The target is a PASTA domain-containing protein from Streptomyces.

Target sequence: MSEKDEPNEPLPVMSEKKSEAWARHFAASMARSARVMVDDSTERPKVQGCTGKNGETAGDGRFSMDYAVRAPLPVADHATAVGRVREALEERGYEITGYQELQGDEPSVILEAVSRKDGFSVAVEGLPSSESLLFSVSTPCLLPPGAKQEKV

Starting binder sequence: MTNEELDEVVREVIEENREFLEEKGIDLEVMIAELRAAARAFRNSNPGGDPTPEQVKEELEAVIAEL

The two are predicted to dock like this:
Amino acid sequence: MSEKDEPNEPLPVMSEKKSEAWARHFAASMARSARVMVDDSTERPKVQGCTGKNGETAGDGRFSMDYAVRAPLPVADHATAVGRVREALEERGYEITGYQELQGDEPSVILEAVSRKDGFSVAVEGLPSSESLLFSVSTPCLLPPGAKQEKV
Amino acid sequence: MTNEELDEVVREVIEENREFLEEKGIDLEVMIAELRAAARAFRNSNPGGDPTPEQVKEELEAVIAEL
């Protein structure tokens, strides 16, 4: 059995650059499963700080990566394409935490999933007016290389 | 927070900033989806607790401020 540090589990260590590259690579993998081509001009990487239970921040530089990118796809194909992504995520052991097909001003379809082991979170939304899919990837809280993790 | 509560915050932020977003020429459908993604990411990056609607709103307003 692995030893656990329950009170203050170590954060995964990854640089901002590696986290963006990882997120971009994962989004591309989902797009391949959906059989769509991402539009690189739409990518939006964003680094955000992590907070503790009561909004505490640490001085150790911990962060998470929030990455999004879109791919063109006619509305009629949204549900089928997202279904392919769902299957691929399930094969990788992701837990599906949300799936809905919608109408009106809402997304045409939304899929949410999380890796229970690692805390990585992903989503795919169909955008009917824009005729596109939005892929999003969120990393867990990460510690930059060389930082000393603080208690929070 | 439930997904329904997050969606309510996203809608509120969009309505409070609608004129600004329209003046910037921003596609509201895309912005709504990006804010929804950001809200979910913020919820997921707070492992010690469940954020309040006010905390989520503050994060989304920060996203808009960077436009």

All structures and binding effects described here are computed predictions rather than measurements.

## Design 1: Glu29→Leu

What happens when Glu29, in the binder's second helix, becomes leucine?

Prediction: Predicted affinity is far lower, so the starting design remains the incumbent. Glu29 rests against the target loop at Leu127, Pro128 and Ser129, and hydrogen-bonds to the backbone of Ser129 and Ser130 and to the Ser130 side chain. A leucine side chain cannot make these bonds, which may be why this binder cannot be placed reliably on the target.

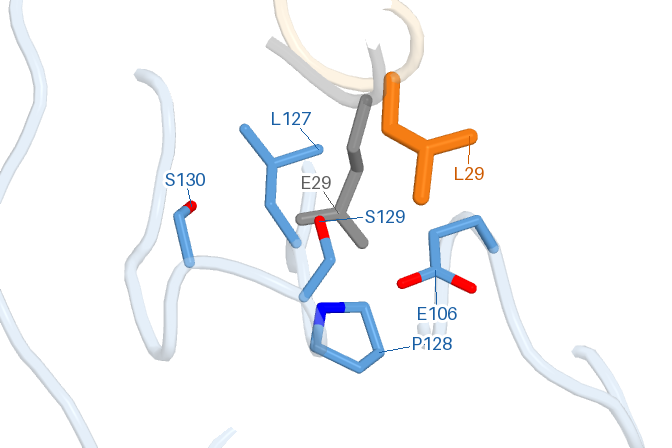
Glu29→Leu, with the old side chain in gray, the new one in orange, and target residues Glu106 and Leu127 to Ser130 in blue. In every panel, a dashed line is a polar contact in that particular model; some don't hold up in repeat predictions, and the text doesn't count them.

## Design 2: Glu29→Tyr

How does tyrosine fare at the same position?

Prediction: It gives lower predicted affinity than the incumbent. Tyr29 lies against target Glu106 and gives up the glutamate's contacts from Leu127 to Ser130. Its hydroxyl, carried on a bulky ring, seems a poor substitute for the carboxylate.

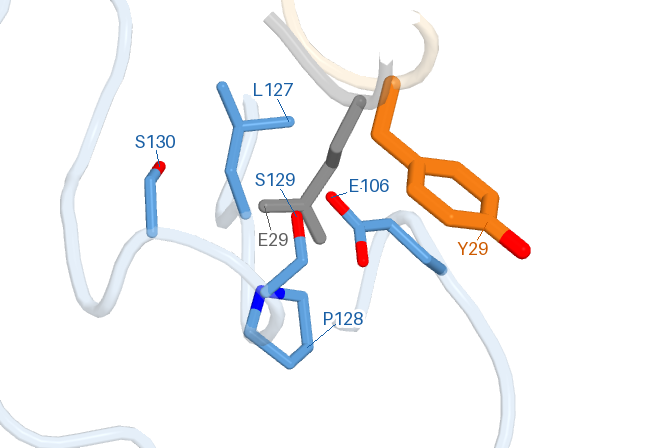
Glu29→Tyr beside target Glu106 and Leu127 to Ser130.

## Design 3: Val30→Gln

What does glutamine do in place of the binder's next residue, Val30?

Prediction: Predicted affinity drops far below the incumbent's. Val30 sits against Arg70 on a target strand, whereas the glutamine design has no dependable bound arrangement. A compact, nonpolar side chain may suit this spot better than a long, polar one.

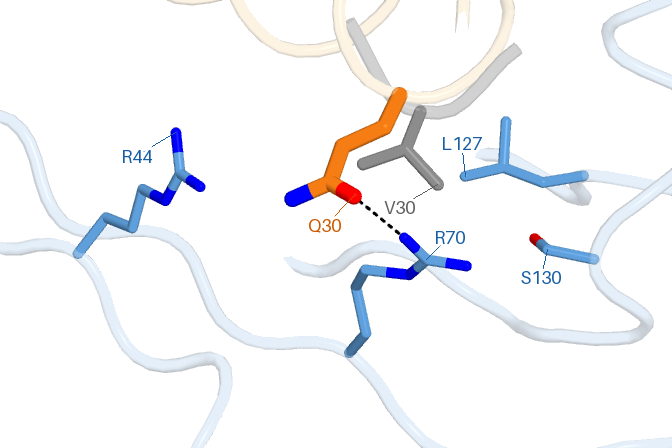
Val30→Gln with target Arg44, Arg70, Leu127 and Ser130.

## Design 4: Glu29→Met

Back at binder position 29, what is the effect of methionine?

Prediction: The design is set aside with much lower predicted affinity, and how it would sit on the target is uncertain. Methionine is flexible and similar in length to glutamate, which suggests that reaching the target's serine loop is not enough without hydrogen bonding.

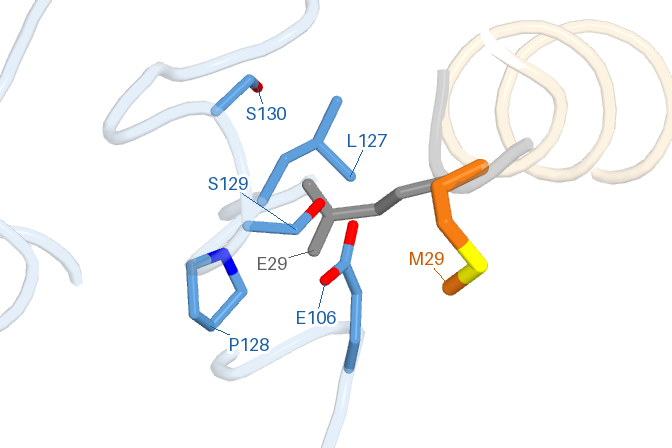
Glu29→Met near target Glu106 and Leu127 to Ser130.

## Design 5: Asn3→Asp

How does the binder respond to aspartate in place of Asn3, in its first helix?

Prediction: Predicted affinity is lower, and the incumbent stays. Asn3 hydrogen-bonds to target Glu112, while Asp3 puts a negative charge beside that same carboxylate. Repulsion probably outweighs a new contact between binder Arg36 and target Ile110.

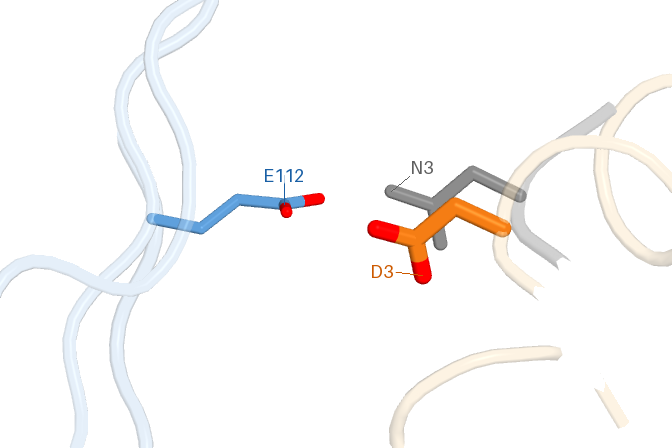
Asn3→Asp next to target Glu112.

## Design 6: Glu34→Phe

What if Glu34, in the binder's second helix, becomes phenylalanine?

Prediction: The result is lower predicted affinity than the incumbent's. The ring settles against target Arg44 and Ala68, but the glutamate's salt bridge to Arg44 is gone. Binder Glu59 also loses its salt bridge to target Lys46 and ends up near the like-charged target Asp66. The new packing apparently does not repay the lost charge pairing.

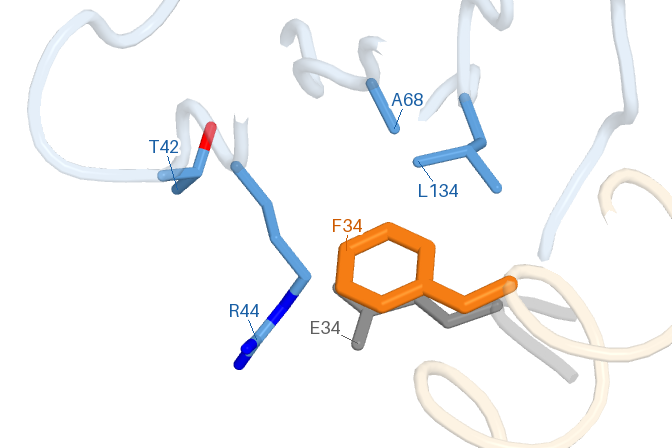
Glu34→Phe among target Thr42, Arg44, Ala68 and Leu134.

## Design 7: Asn3→Tyr

What does tyrosine do at binder position 3?

Prediction: Predicted affinity is far higher, and this design becomes the incumbent. Tyr3 trades the hydrogen bond to target Glu112 for packing against target Ile110. Elsewhere, binder Arg11 gains a salt bridge to target Glu106 and a hydrogen bond to its backbone, and binder Arg40 bonds to target Ser136. An uncharged ring on the nonpolar isoleucine may seat the first helix better, without the repulsion that aspartate brings.

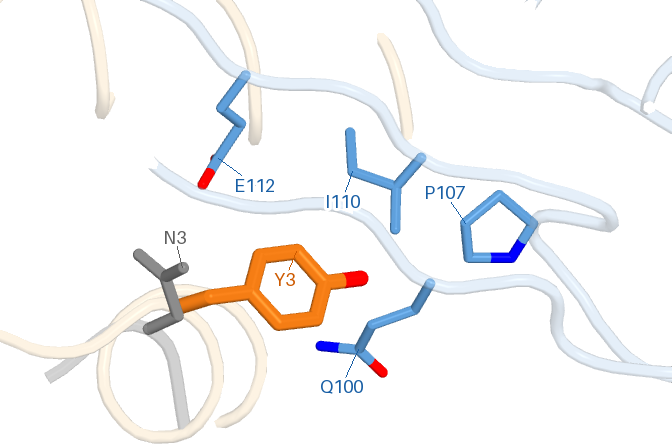
Asn3→Tyr with target Gln100, Pro107, Ile110 and Glu112.

## Design 8: Ser45→Leu

With Tyr3 carried forward, what follows from leucine at Ser45, late in the binder's second helix?

Prediction: The mutation lowers predicted affinity and is not kept. Leu45 touches target Gln48 and Ser64, but the serine's backbone hydrogen bond with target Thr51 disappears. Binder Ala41 loses its bond to target Gln48, and binder Asn44 swaps its bonds to the target backbone at Gly119 and Ser138 for bonding to Ser121. The larger side chain seems to shift this end of the helix.

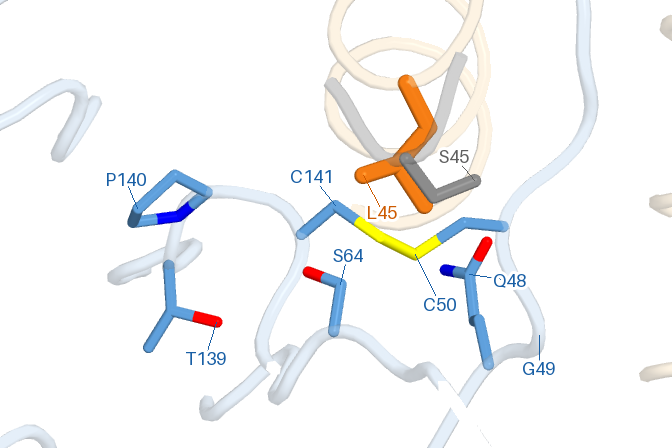
Ser45→Leu amid target Gln48 to Cys50, Ser64 and Thr139 to Cys141.

## Design 9: Val30→Asp

How does aspartate compare with valine at binder position 30?

Prediction: Its predicted affinity is much lower, so valine stays. Asp30 replaces the packing against target Arg70 with a salt bridge. However, binder Glu29 loses contact with target Pro128 and the Ser130 backbone, and binder Arg11 loses its salt bridge to target Glu106. Taken with the glutamine result, this suggests that valine's nonpolar fit is worth more here than a charge pair.

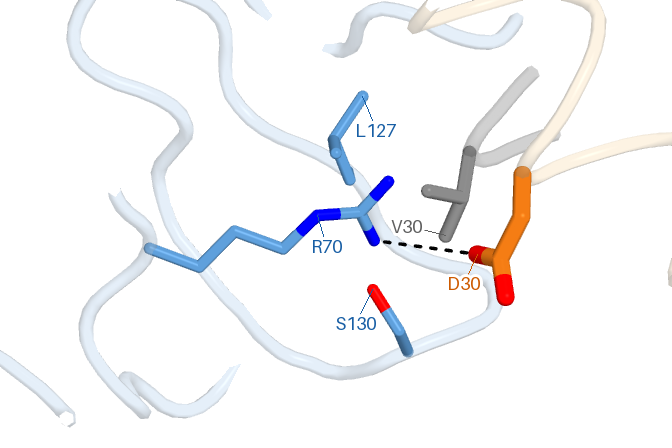
Val30→Asp beside target Arg70, Leu127 and Ser130.

## Design 10: Pro47→Tyr

What happens when Pro47, in the loop after the binder's second helix, becomes tyrosine?

Prediction: Predicted affinity is higher, making the design with Tyr3 and Tyr47 the incumbent. Proline only grazes the target, whereas Tyr47 nestles among target Pro7, Cys50, Thr51, Gly52, Arg62 and Val152 and hydrogen-bonds to the Glu56 backbone. It also takes over from binder Ser45 as the backbone partner of target Thr51. The gain plausibly comes from filling space among these loops with a ring that carries a polar tip.

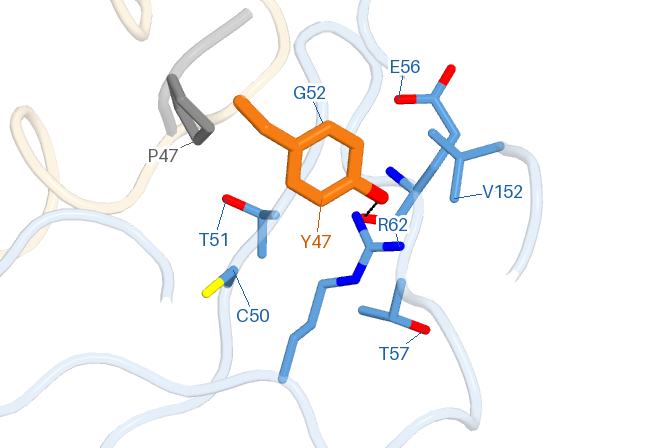
Pro47→Tyr among target Cys50 to Gly52, Glu56, Thr57, Arg62 and Val152.

## Design 11: Glu29→Gln

What is the effect of exchanging binder Glu29 for its neutral counterpart, glutamine?

Prediction: Predicted affinity falls far below the incumbent's. Gln29 still bonds to target Ser129 and reaches the backbone of Asp105 and Glu106, but lets go of Leu127 and Ser130. Binder Ala33 also comes off target Leu127. Since leucine, tyrosine and methionine all lose ground too, the carboxylate itself appears to be what the serine loop favors.

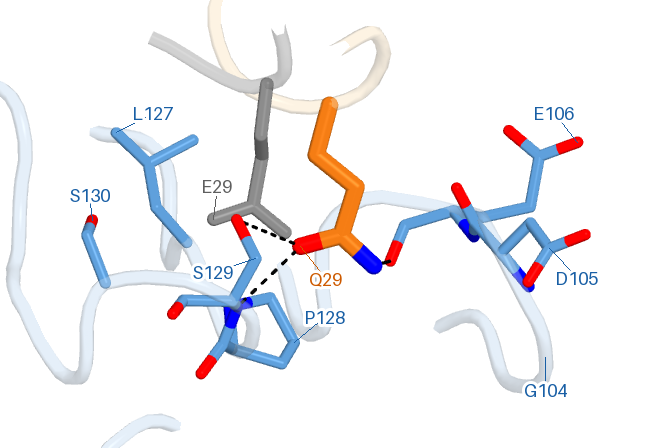
Glu29→Gln with target Gly104 to Glu106 and Leu127 to Ser130.

## Design 12: Glu58→Lys

What does reversing the charge of Glu58, in the binder's third helix, do?

Prediction: Predicted affinity is about the same, and the incumbent stands. Neither glutamate nor lysine makes lasting contact with the target here, which probably explains the indifference.

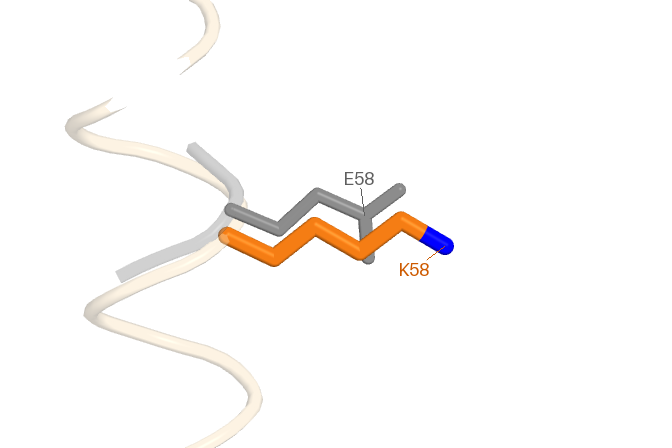
Glu58→Lys, with no target residue close enough to draw.

## Design 13: Glu4→Met

How does methionine fare in place of Glu4, in the binder's first helix?

Prediction: It leaves predicted affinity essentially unchanged and is not adopted. The hydrogen bond to target Gln100 goes, and Met4 finds no steady partner. Meanwhile, binder Tyr3 gains contact with target Pro107, and binder Arg43 pairs with target Glu112. Either these offset the loss or the original bond contributes little.

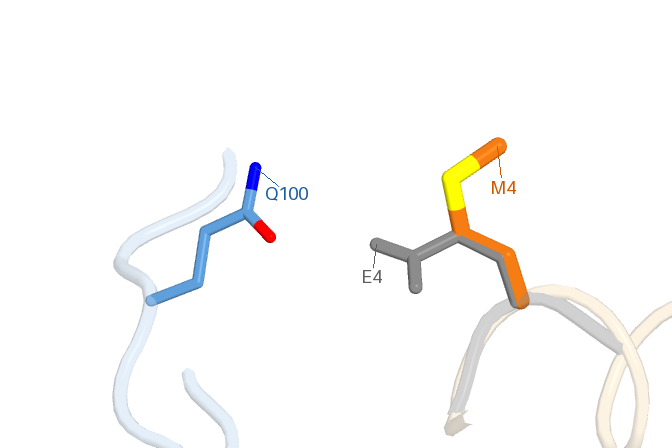
Glu4→Met near target Gln100.

## Design 14: Ala37→Asn

What if Ala37, midway along the binder's second helix, becomes asparagine?

Prediction: This design has far lower predicted affinity than the incumbent. Alanine just brushes target Arg44, Asp66 and Ser136. Asn37 hydrogen-bonds to Asp66 and Ser136, but binder Arg40 loses its own bond to that serine. The larger, polar side chain may compete with Arg40 and crowd the helix against the target's strands.

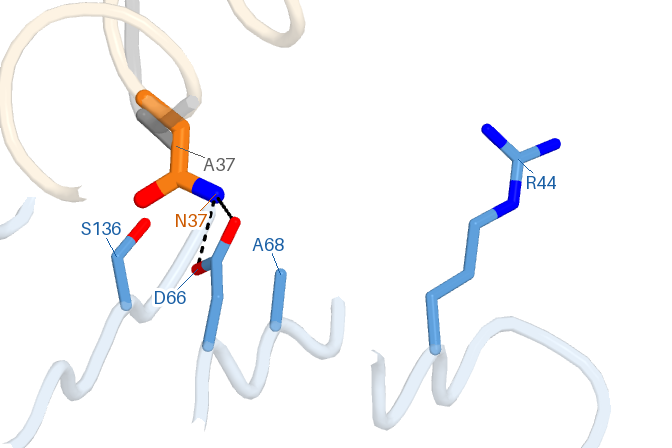
Ala37→Asn with target Arg44, Asp66, Ala68 and Ser136.

## Design 15: Val10→Ala

What comes of trimming Val10, in the binder's first helix, to alanine?

Prediction: Predicted affinity holds roughly level, and the incumbent is retained. Neither residue engages the target consistently. Binder Glu29 loses its bond to the target Ser129 side chain and binder Glu34 leaves target Leu134, so these particular contacts seem dispensable.

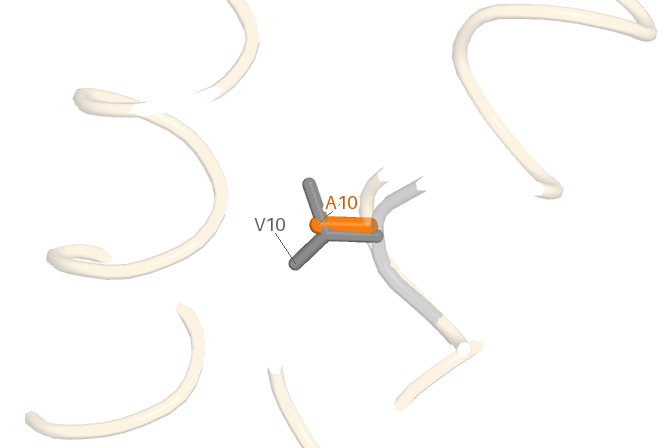
Val10→Ala, with no target residue near enough to show.

## Design 16: Ala41→Leu

How does leucine do at Ala41, in the binder's second helix?

Prediction: Predicted affinity is much lower, so alanine stays. Ala41 lies against target Asp66, and its backbone hydrogen-bonds to target Gln48. With leucine, no reliable complex emerges. There is probably too little room for a branched side chain.

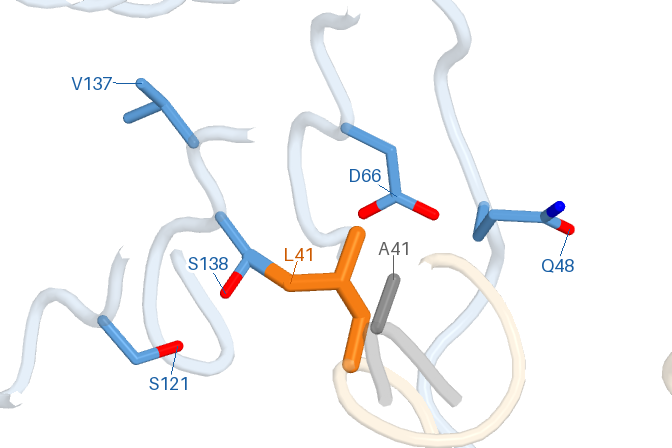
Ala41→Leu among target Gln48, Asp66, Ser121, Val137 and Ser138.

## Design 17: Asn44→Gly

What happens when binder Asn44, a turn further along that helix, becomes glycine?

Prediction: The outcome is far lower predicted affinity than the incumbent's. Asn44 rests on target Ser121 and hydrogen-bonds to the backbone of Gly119, Ser138 and Thr139 and to the Ser138 side chain. Gly44 merely skims target Pro140 and Cys141. Losing this network is the likely cause, and glycine may also loosen the helix.

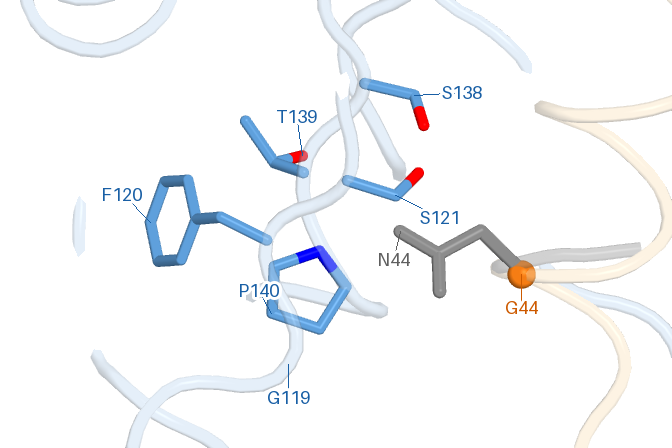
Asn44→Gly beside target Gly119 to Ser121 and Ser138 to Pro140.

## The overall result

Design 10, carrying Asn3→Tyr and Pro47→Tyr, is the best overall, with far higher predicted affinity than the starting binder and a confidently modelled interface.

Final binder sequence: MTYEELDEVVREVIEENREFLEEKGIDLEVMIAELRAAARAFRNSNYGGDPTPEQVKEELEAVIAEL

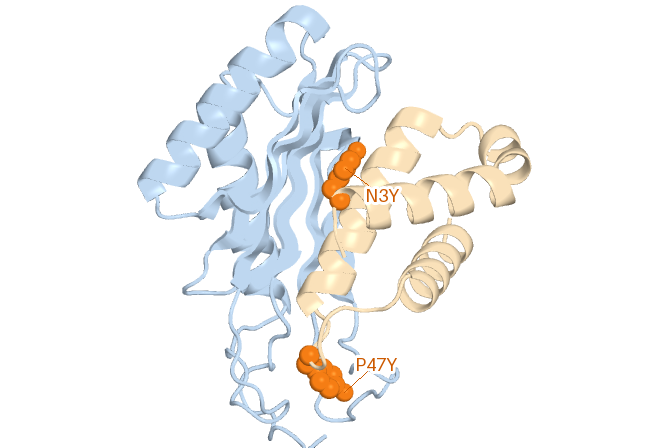
The whole final complex, with the target in pale blue, the binder in pale orange, and the changed side chains, Tyr3 and Tyr47, as orange spheres.

## What does this target want from a binder?

The predictions favor an interface carried by the binder's second helix. Position 29 needs glutamate for the target's Ser129 and Ser130 loop, and position 44 suits an asparagine that bonds to the target backbone. Between them, charges should be complementary: binder Glu34 pairs with target Arg44, while binder Arg36 and Arg40 meet the target's acidic patch of Glu106, Glu112 and Glu125. Small, nonpolar side chains do best at binder Val30, Ala37 and Ala41.

On either side of that helix, the predictions favor tyrosine: at binder position 3 against target Ile110, and at position 47 among the target loops around Thr51. Binder positions 4, 10 and 58 tolerate the substitutions tried.

The predictions argue against replacing binder Glu29, removing the charge at 34 or the side chain at 44, putting an acid at 3, and adding bulk at 37, 41 or 45. A new polar contact is not enough in itself: binder Asp30 and Asn37 each find target partners, yet existing contacts are lost and predicted affinity is far lower.